The surface we are looking at belongs to a sugar ABC transporter substrate-binding protein from Enterobacterales. On one side, a strand carrying aromatic and polar side chains runs into a loop. On the other, a helical stretch presents an isoleucine among basic and acidic residues.

Here is the target: MFTGRIDQADHMKQVYYNEGWSGPNKYTFEVYQLENGSYRALARKWNGKINKVQQETQYLSDTREGLKHQDYPRTRQVKIFLNSDFWEKGND

And here is our starting minibinder, 68 residues long: MSRREQSEIFTGVMALAALAEGKGSPADIRRFRREIRRGRGDLVMREAARVLTPREQARARRIRRRLA

Predicted starting complex, target first:
């Protein structure tokens, strides 16, 4: 199982993941829940040929609802996330 | 559903959405067609519809017909 483990003081659990290709680029969107219950989302654009991150943005929120209202880019990956089943159920 | 299948489906959804928005590339055509061949065309249509306007949804249906 691919995990969302991160080298930080708090253990993180990955609670959302997608990846996919759009045009010549790979895009990933990952959401982690920290031990304290807060959320960290990572939006990445990758050079698909060499698997190297070209762009990365992090979003932090104390709550699930706060995560919904971050200043996200208007990408298809984000739109899919915001309209996904993530919001209708727990993410375990 | 496996991580590979999830990635394939999301790739197809993003490809169809780009095509329906008028911004798709030849790669997006191949990616959506691939999901149709794998039997996931209807799933990809439903998921893309969640993020498309009604006009774009109509365009997605035309694209599906052309690529079927």
């Amino acid at each position: 199982m691919f995990t969302g483990r991160i080298d930080q003081a708090d253990h993180m659990k990955q609670v959302y993941y997608n990846e996919g290709w759009s045009g010549p680029n790979k895009y990933t969107f990952e959401v982690y829940q920290l031990e304290n219950g807060s959320y960290r989302a990572l939006a990445r654009k990758w050079n698909g040929k060499i698997n190297k991150v070209q762009q990365e943005t992090q979003y932090l929120s104390d709550t699930r609802e706060g995560l919904k209202h971050q200043d996200y880019p208007r990408t298809r990956q984000v739109k899919i996330f915001l309209n996904s089943d993530f919001w209708e159920k727990g993410n375990d | 559903m496996s991580r590979r299948e999830q990635s394939e489906i999301f790739t197809g959804v993003m490809a169809l959405a780009a095509l329906a928005e008028g911004k798709g590339s030849p790669a997006d055509i191949r990616r959506f067609r691939r999901e149709i061949r794998r039997g996931r065309g209807d799933l990809v249509m439903r998921e893309a519809a969640r993020v498309l306007t009604p006009r774009e949804q109509a365009r997605a249906r035309r694209i599906r017909r052309r690529l079927a």

All structures and binding effects that follow are computed predictions, and none is an experimental observation.

The binder's first helix lies across both sides, from target Tyr17 to Arg76. Its second helix meets target Trp21 and Gly23, and its third reaches the region from Lys79 to Asp85. We build each variant on the best design so far, the template, and compare the two.

## R3A+A18V+S25R

We begin with R3A+A18V+S25R, a predicted loss, so the template stays. Before the change, binder Arg3 rests against target Tyr17, Ala18 grazes target Arg76, and Ser25, in a loop, has no lasting partner. The variant cannot be placed reliably, and we cannot tell which mutation is responsible.

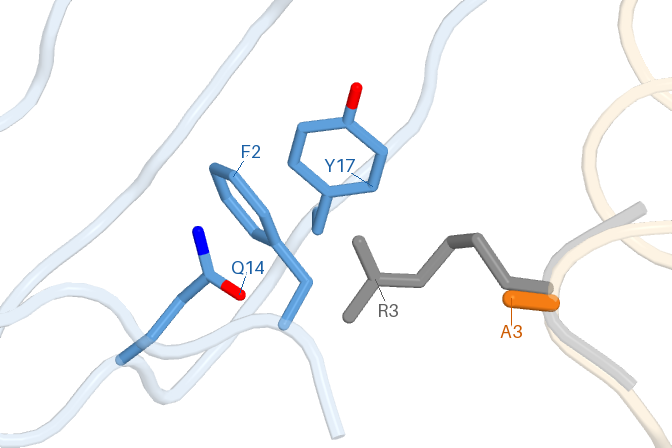
R3A overlaid on the template's pose, with the old side chain gray, the new one orange, and target Phe2, Gln14 and Tyr17 blue. Throughout, dashed lines are the polar contacts of just the one model drawn; the discussion ignores those that don't recur across predictions.

## F10V

F10V, in the first helix, gives a large predicted gain and becomes the template. Phenylalanine lies against target Asn18 and Ile80, whereas valine sits against Glu19. Elsewhere, binder Arg50 settles onto target Asn83, and the backbone of binder Val51 loses its hydrogen bond to target Lys79. A smaller side chain may let the helix fit better along the strand.

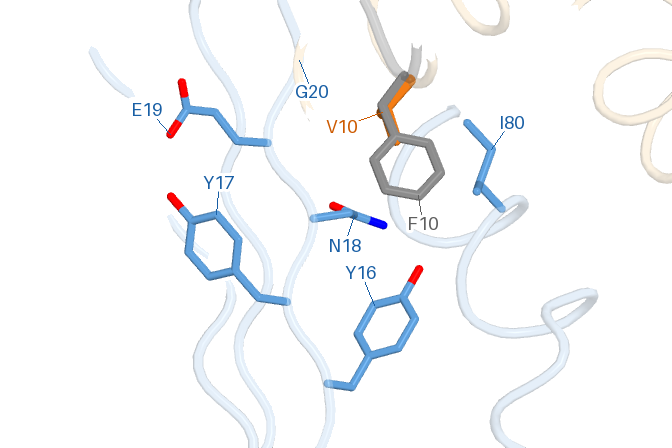
F10V beside target Tyr16 through Gly20 and Ile80.

## V10M

V10M is predicted to be deleterious, and we keep valine. Methionine retains target Glu19 and also reaches Asn18 and Ile80, as phenylalanine does, while the changes at binder Arg50 and Val51 reverse. Touching more of the target need not help, and bulk here seems to carry a cost.

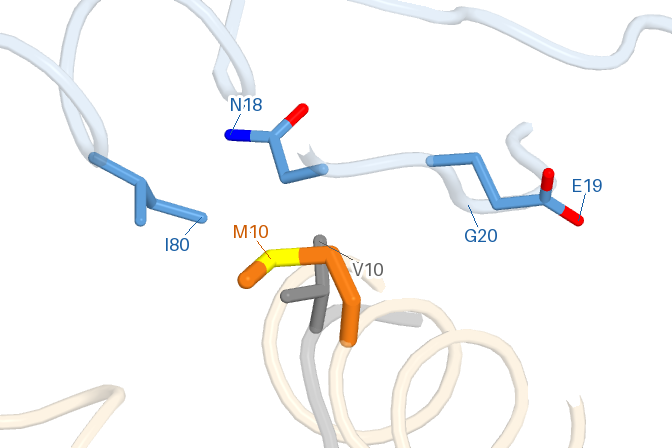
V10M with target Asn18, Glu19, Gly20 and Ile80.

## T11S

With T11S we see a large predicted loss. Threonine and serine both contact target Trp21 and hydrogen bond to its backbone, but the binder shifts, and its Arg50 loses a salt bridge to target Glu88. The local contacts do not explain this, though threonine's methyl group may help hold the helix in position.

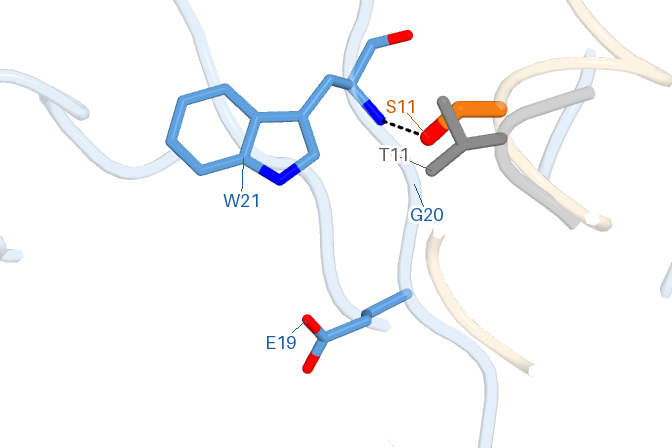
T11S next to target Glu19, Gly20 and Trp21.

## M14W

M14W is predicted to be strongly deleterious. Binder Met14 lies over target Gly20, and with tryptophan no dependable complex emerges. Glycine lets a neighbour come right up to the backbone, so this spot plausibly accepts a flexible chain more readily than a broad, rigid ring.

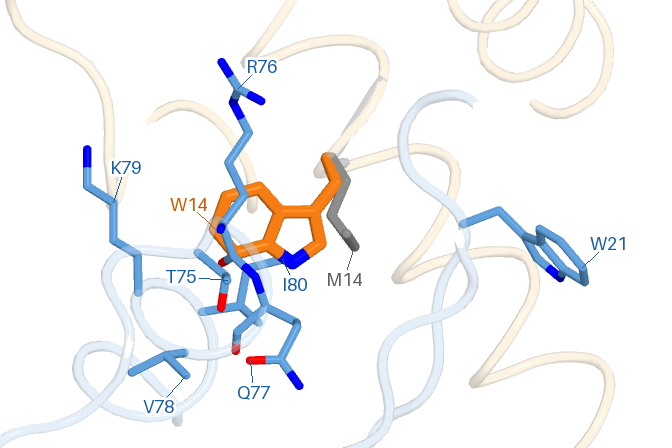
M14W superimposed on the template's pose, with target Trp21 and Thr75 through Ile80.

## A18R

A turn further along the helix, A18R brings a large predicted loss. Binder Ala18 sits against target Arg76, while the variant's placement is uncertain. A long, positive side chain there probably causes both crowding and repulsion.

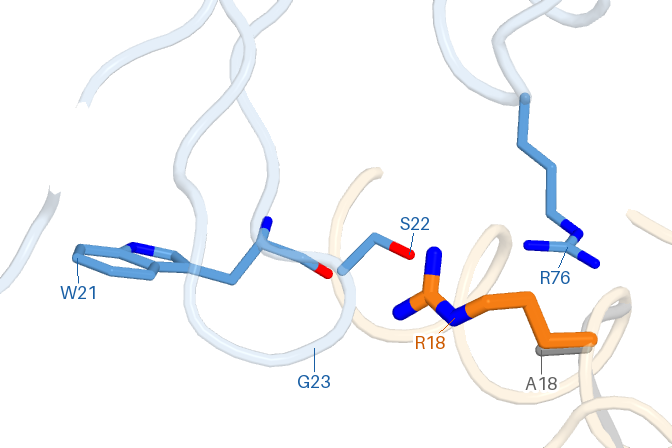
A18R laid onto the template's pose, near target Trp21, Ser22, Gly23 and Arg76.

## R50Q

In the third helix, R50Q comes out as a predicted loss. Arginine touches target Asn83, hydrogen bonds to its backbone and forms salt bridges with Asp85 and Glu88. Glutamine merely rests on Asn83, which suggests that charge and reach matter at this acidic patch.

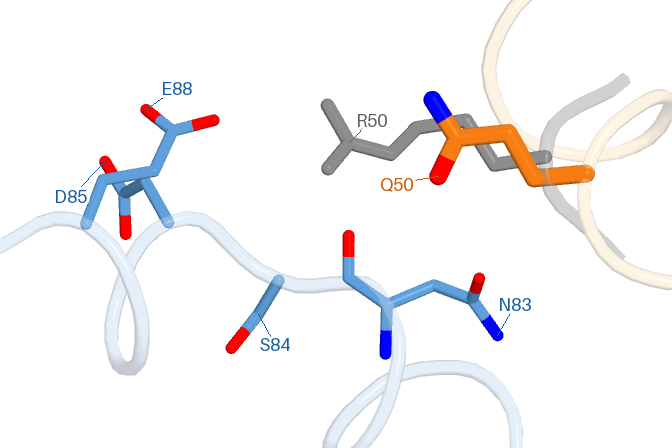
R50Q facing target Asn83, Ser84, Asp85 and Glu88.

## V10I+V13L

The pair V10I+V13L is predicted to be highly deleterious. Binder Ile10 keeps target Glu19 and adds Ile80, which binder residue 13 touches both before and after. The binder moves, and its Arg50 loses its packing against target Asn83 and its salt bridge to Asp85. Added bulk around Ile80 may displace the helix, but neither mutation is tested alone.

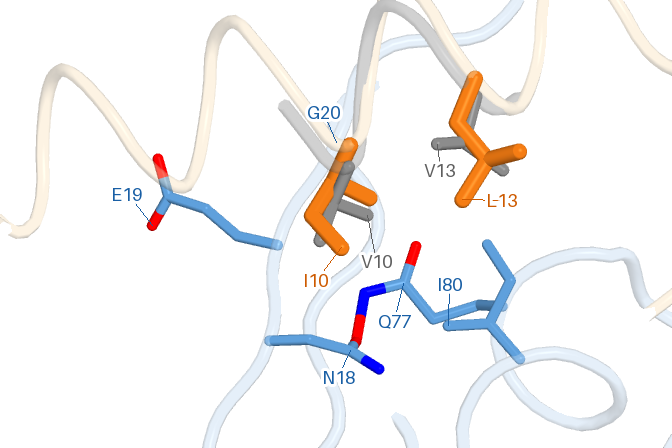
V10I+V13L among target Asn18, Glu19, Gly20, Gln77 and Ile80.

## S7Q+V10A+R50K

For S7Q+V10A+R50K, the predicted loss is large. In the template, Ser7 hydrogen bonds to target Glu19, Val10 leans on the same residue, and Arg50 engages the acidic patch. The variant alters all these sites and finds no reliable position, so we cannot divide the blame.

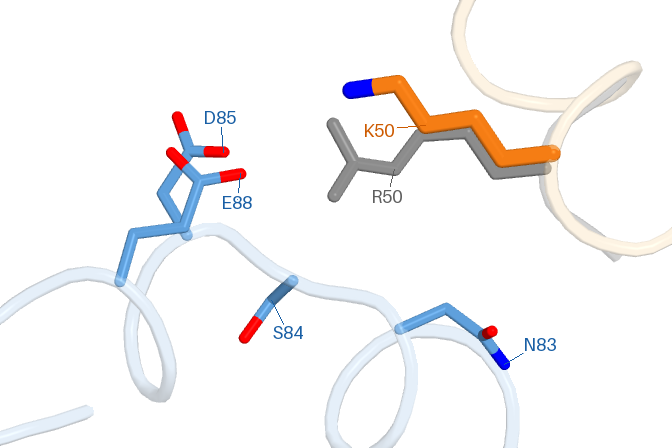
R50K overlaid on the template's pose, with target Asn83, Ser84, Asp85 and Glu88.

## R3M+Q6N+S7E

R3M+Q6N+S7E produces a large predicted loss, leaving F10V as our only retained mutation. The original residues all hydrogen bond to the target: Arg3 to Gln14, Gln6 to the Tyr17 backbone, and Ser7 to Glu19. The new contacts cannot be read with confidence. Repulsion between binder Glu7 and target Glu19 is one possible contributor.

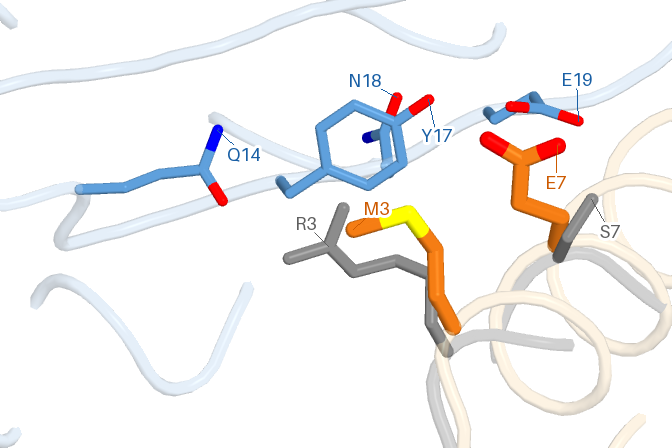
R3M and S7E superimposed on the template's pose, beside target Gln14, Tyr17, Asn18 and Glu19.

## Q6M+V10N+A27L

Q6M+V10N+A27L is predicted to be beneficial, and all three mutations enter the template. Binder Met6 trades a hydrogen bond to the backbone of target Tyr17 for packing against that residue. Binder Asn10 keeps valine's contact with target Glu19 and adds hydrogen bonds to its backbone and to Asn18. In the second helix, Leu27 reaches target Gly23, where alanine has no stable contact, and binder Val51 regains its bond to target Lys79. A compact amide seems well suited to the strand's polar groups, although the credit belongs to the set.

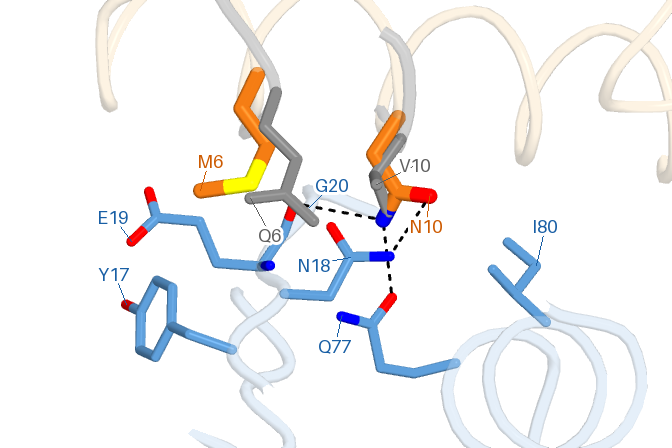
Q6M and V10N with target Tyr17 through Gly20, Gln77 and Ile80.

## N10W

On this template, N10W leads to a large predicted loss. Asparagine bonds to target Asn18 and Glu19, whereas the tryptophan variant has no trustworthy placement. Together with phenylalanine and methionine, this suggests that position 10 has little room.

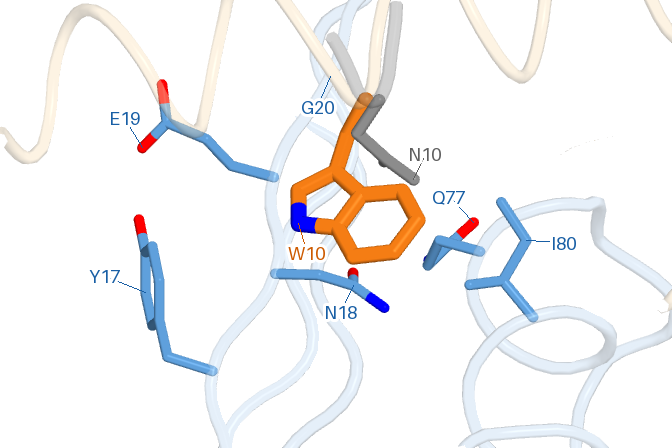
N10W amid target Tyr17 through Gly20, Gln77 and Ile80.

## M6F

M6F is predicted to be strongly deleterious. Methionine lies against target Tyr17, while phenylalanine only brushes Glu19. The rigid ring may fit poorly beside the strand, though the contacts alone do not explain the size of the effect.

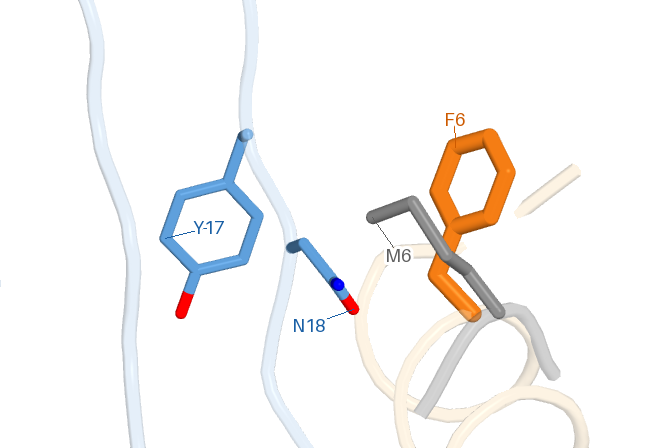
M6F near target Tyr17 and Asn18.

## M6Q+L27E+R50K

M6Q+L27E+R50K yields a predicted loss, and the template holds. Binder residue 6 leaves target Tyr17, and residue 27 leaves target Gly23. Binder Lys50 only skims target Asn83, lacking arginine's hydrogen bond there and its salt bridge to Glu88. Binder Met14 also loses target Arg76, and Val51 its bond to target Lys79. Positive charge alone may not suffice at position 50, but lysine is never tested by itself.

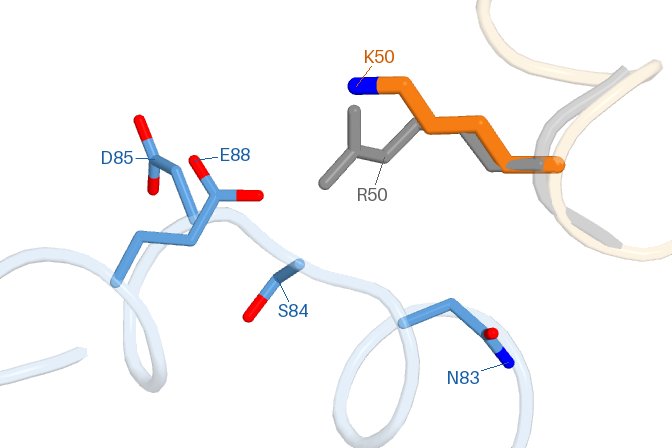
R50K alongside target Asn83, Ser84, Asp85 and Glu88.

## M6V+A17D

M6V+A17D gives a predicted gain, and we carry both forward. Binder Val6 gives up target Tyr17 and just grazes Asn18 and Glu19. Where binder Ala17 hardly reaches target Arg76, aspartate forms salt bridges with both Arg76 and Lys79. Binder Ala18 also closes onto Arg76, and Arg50 exchanges its hydrogen bond to target Asn83 for packing against Asp85. Charge pairing is a plausible explanation, although no variant isolates it.

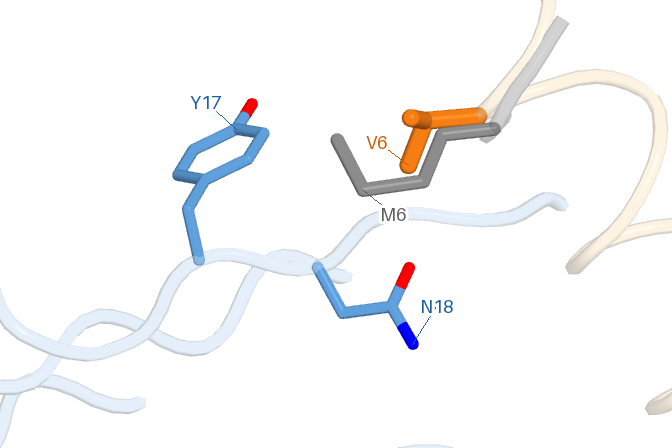
M6V beside target Tyr17 and Asn18.

## A18D+R50Y

A18D+R50Y is predicted to be highly deleterious, so we keep neither. In the template, Ala18 touches target Arg76 and Arg50 pairs with target Glu88, but the variant has no well-defined arrangement. Tyrosine cannot form that salt bridge, and aspartate may crowd Arg76 despite its complementary charge. Either could contribute.

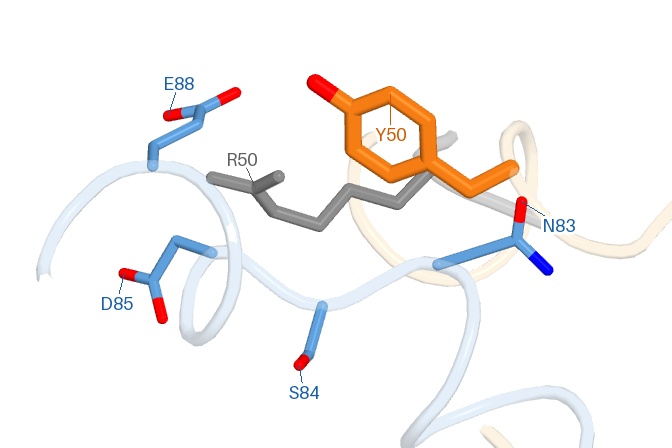
R50Y laid onto the template's pose, with target Asn83, Ser84, Asp85 and Glu88.

## What this target wants

Our best design carries Q6V+F10N+A17D+A27L, with a confidently modelled interface and a large predicted gain over the start.

Its sequence is: MSRREVSEINTGVMALDALAEGKGSPLDIRRFRREIRRGRGDLVMREAARVLTPREQARARRIRRRLA

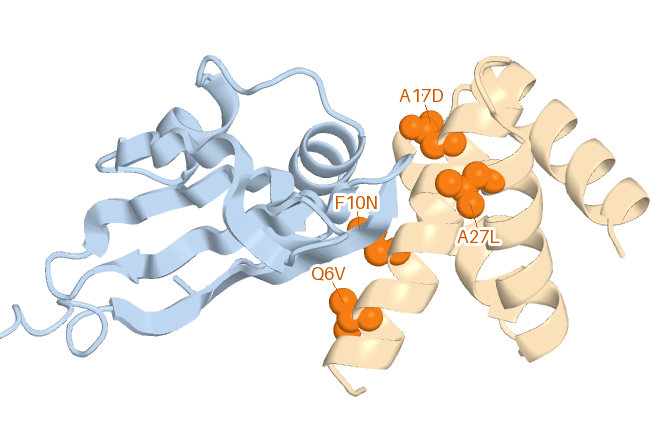
The final complex, with the target pale blue, the binder pale orange, and side chains that differ from the start as orange spheres.

Along the target's strand, the predictions favor compact side chains that hydrogen bond. Binder Ser7 bonds to target Glu19, Asn10 to target Asn18, Gln77 and the Glu19 backbone, and Thr11 to the backbone of target Trp21. Beside them, modest hydrophobic residues supply the packing, with binder Val13 on target Ile80 and the flexible Met14 over target Gly20.

At the helical stretch, they favor complementary charge: binder Asp17 and Glu21 toward the target's basic patch of Arg76 and Lys79, a small Ala18 alongside, and Arg50 toward target Glu88. The binder's rim is completed by Arg3 on target Tyr17 and Glu19, Leu27 and Arg31 at target Gly23, and Val51 against target Lys79, Ile80 and Asn83. Several of these choices rest only on combined mutations or modelled contacts.

In the binder, the predictions advise against aromatic rings at positions 6, 10 and 14, long side chains at 10 and 18, trimming Thr11 to serine, and giving up Arg50.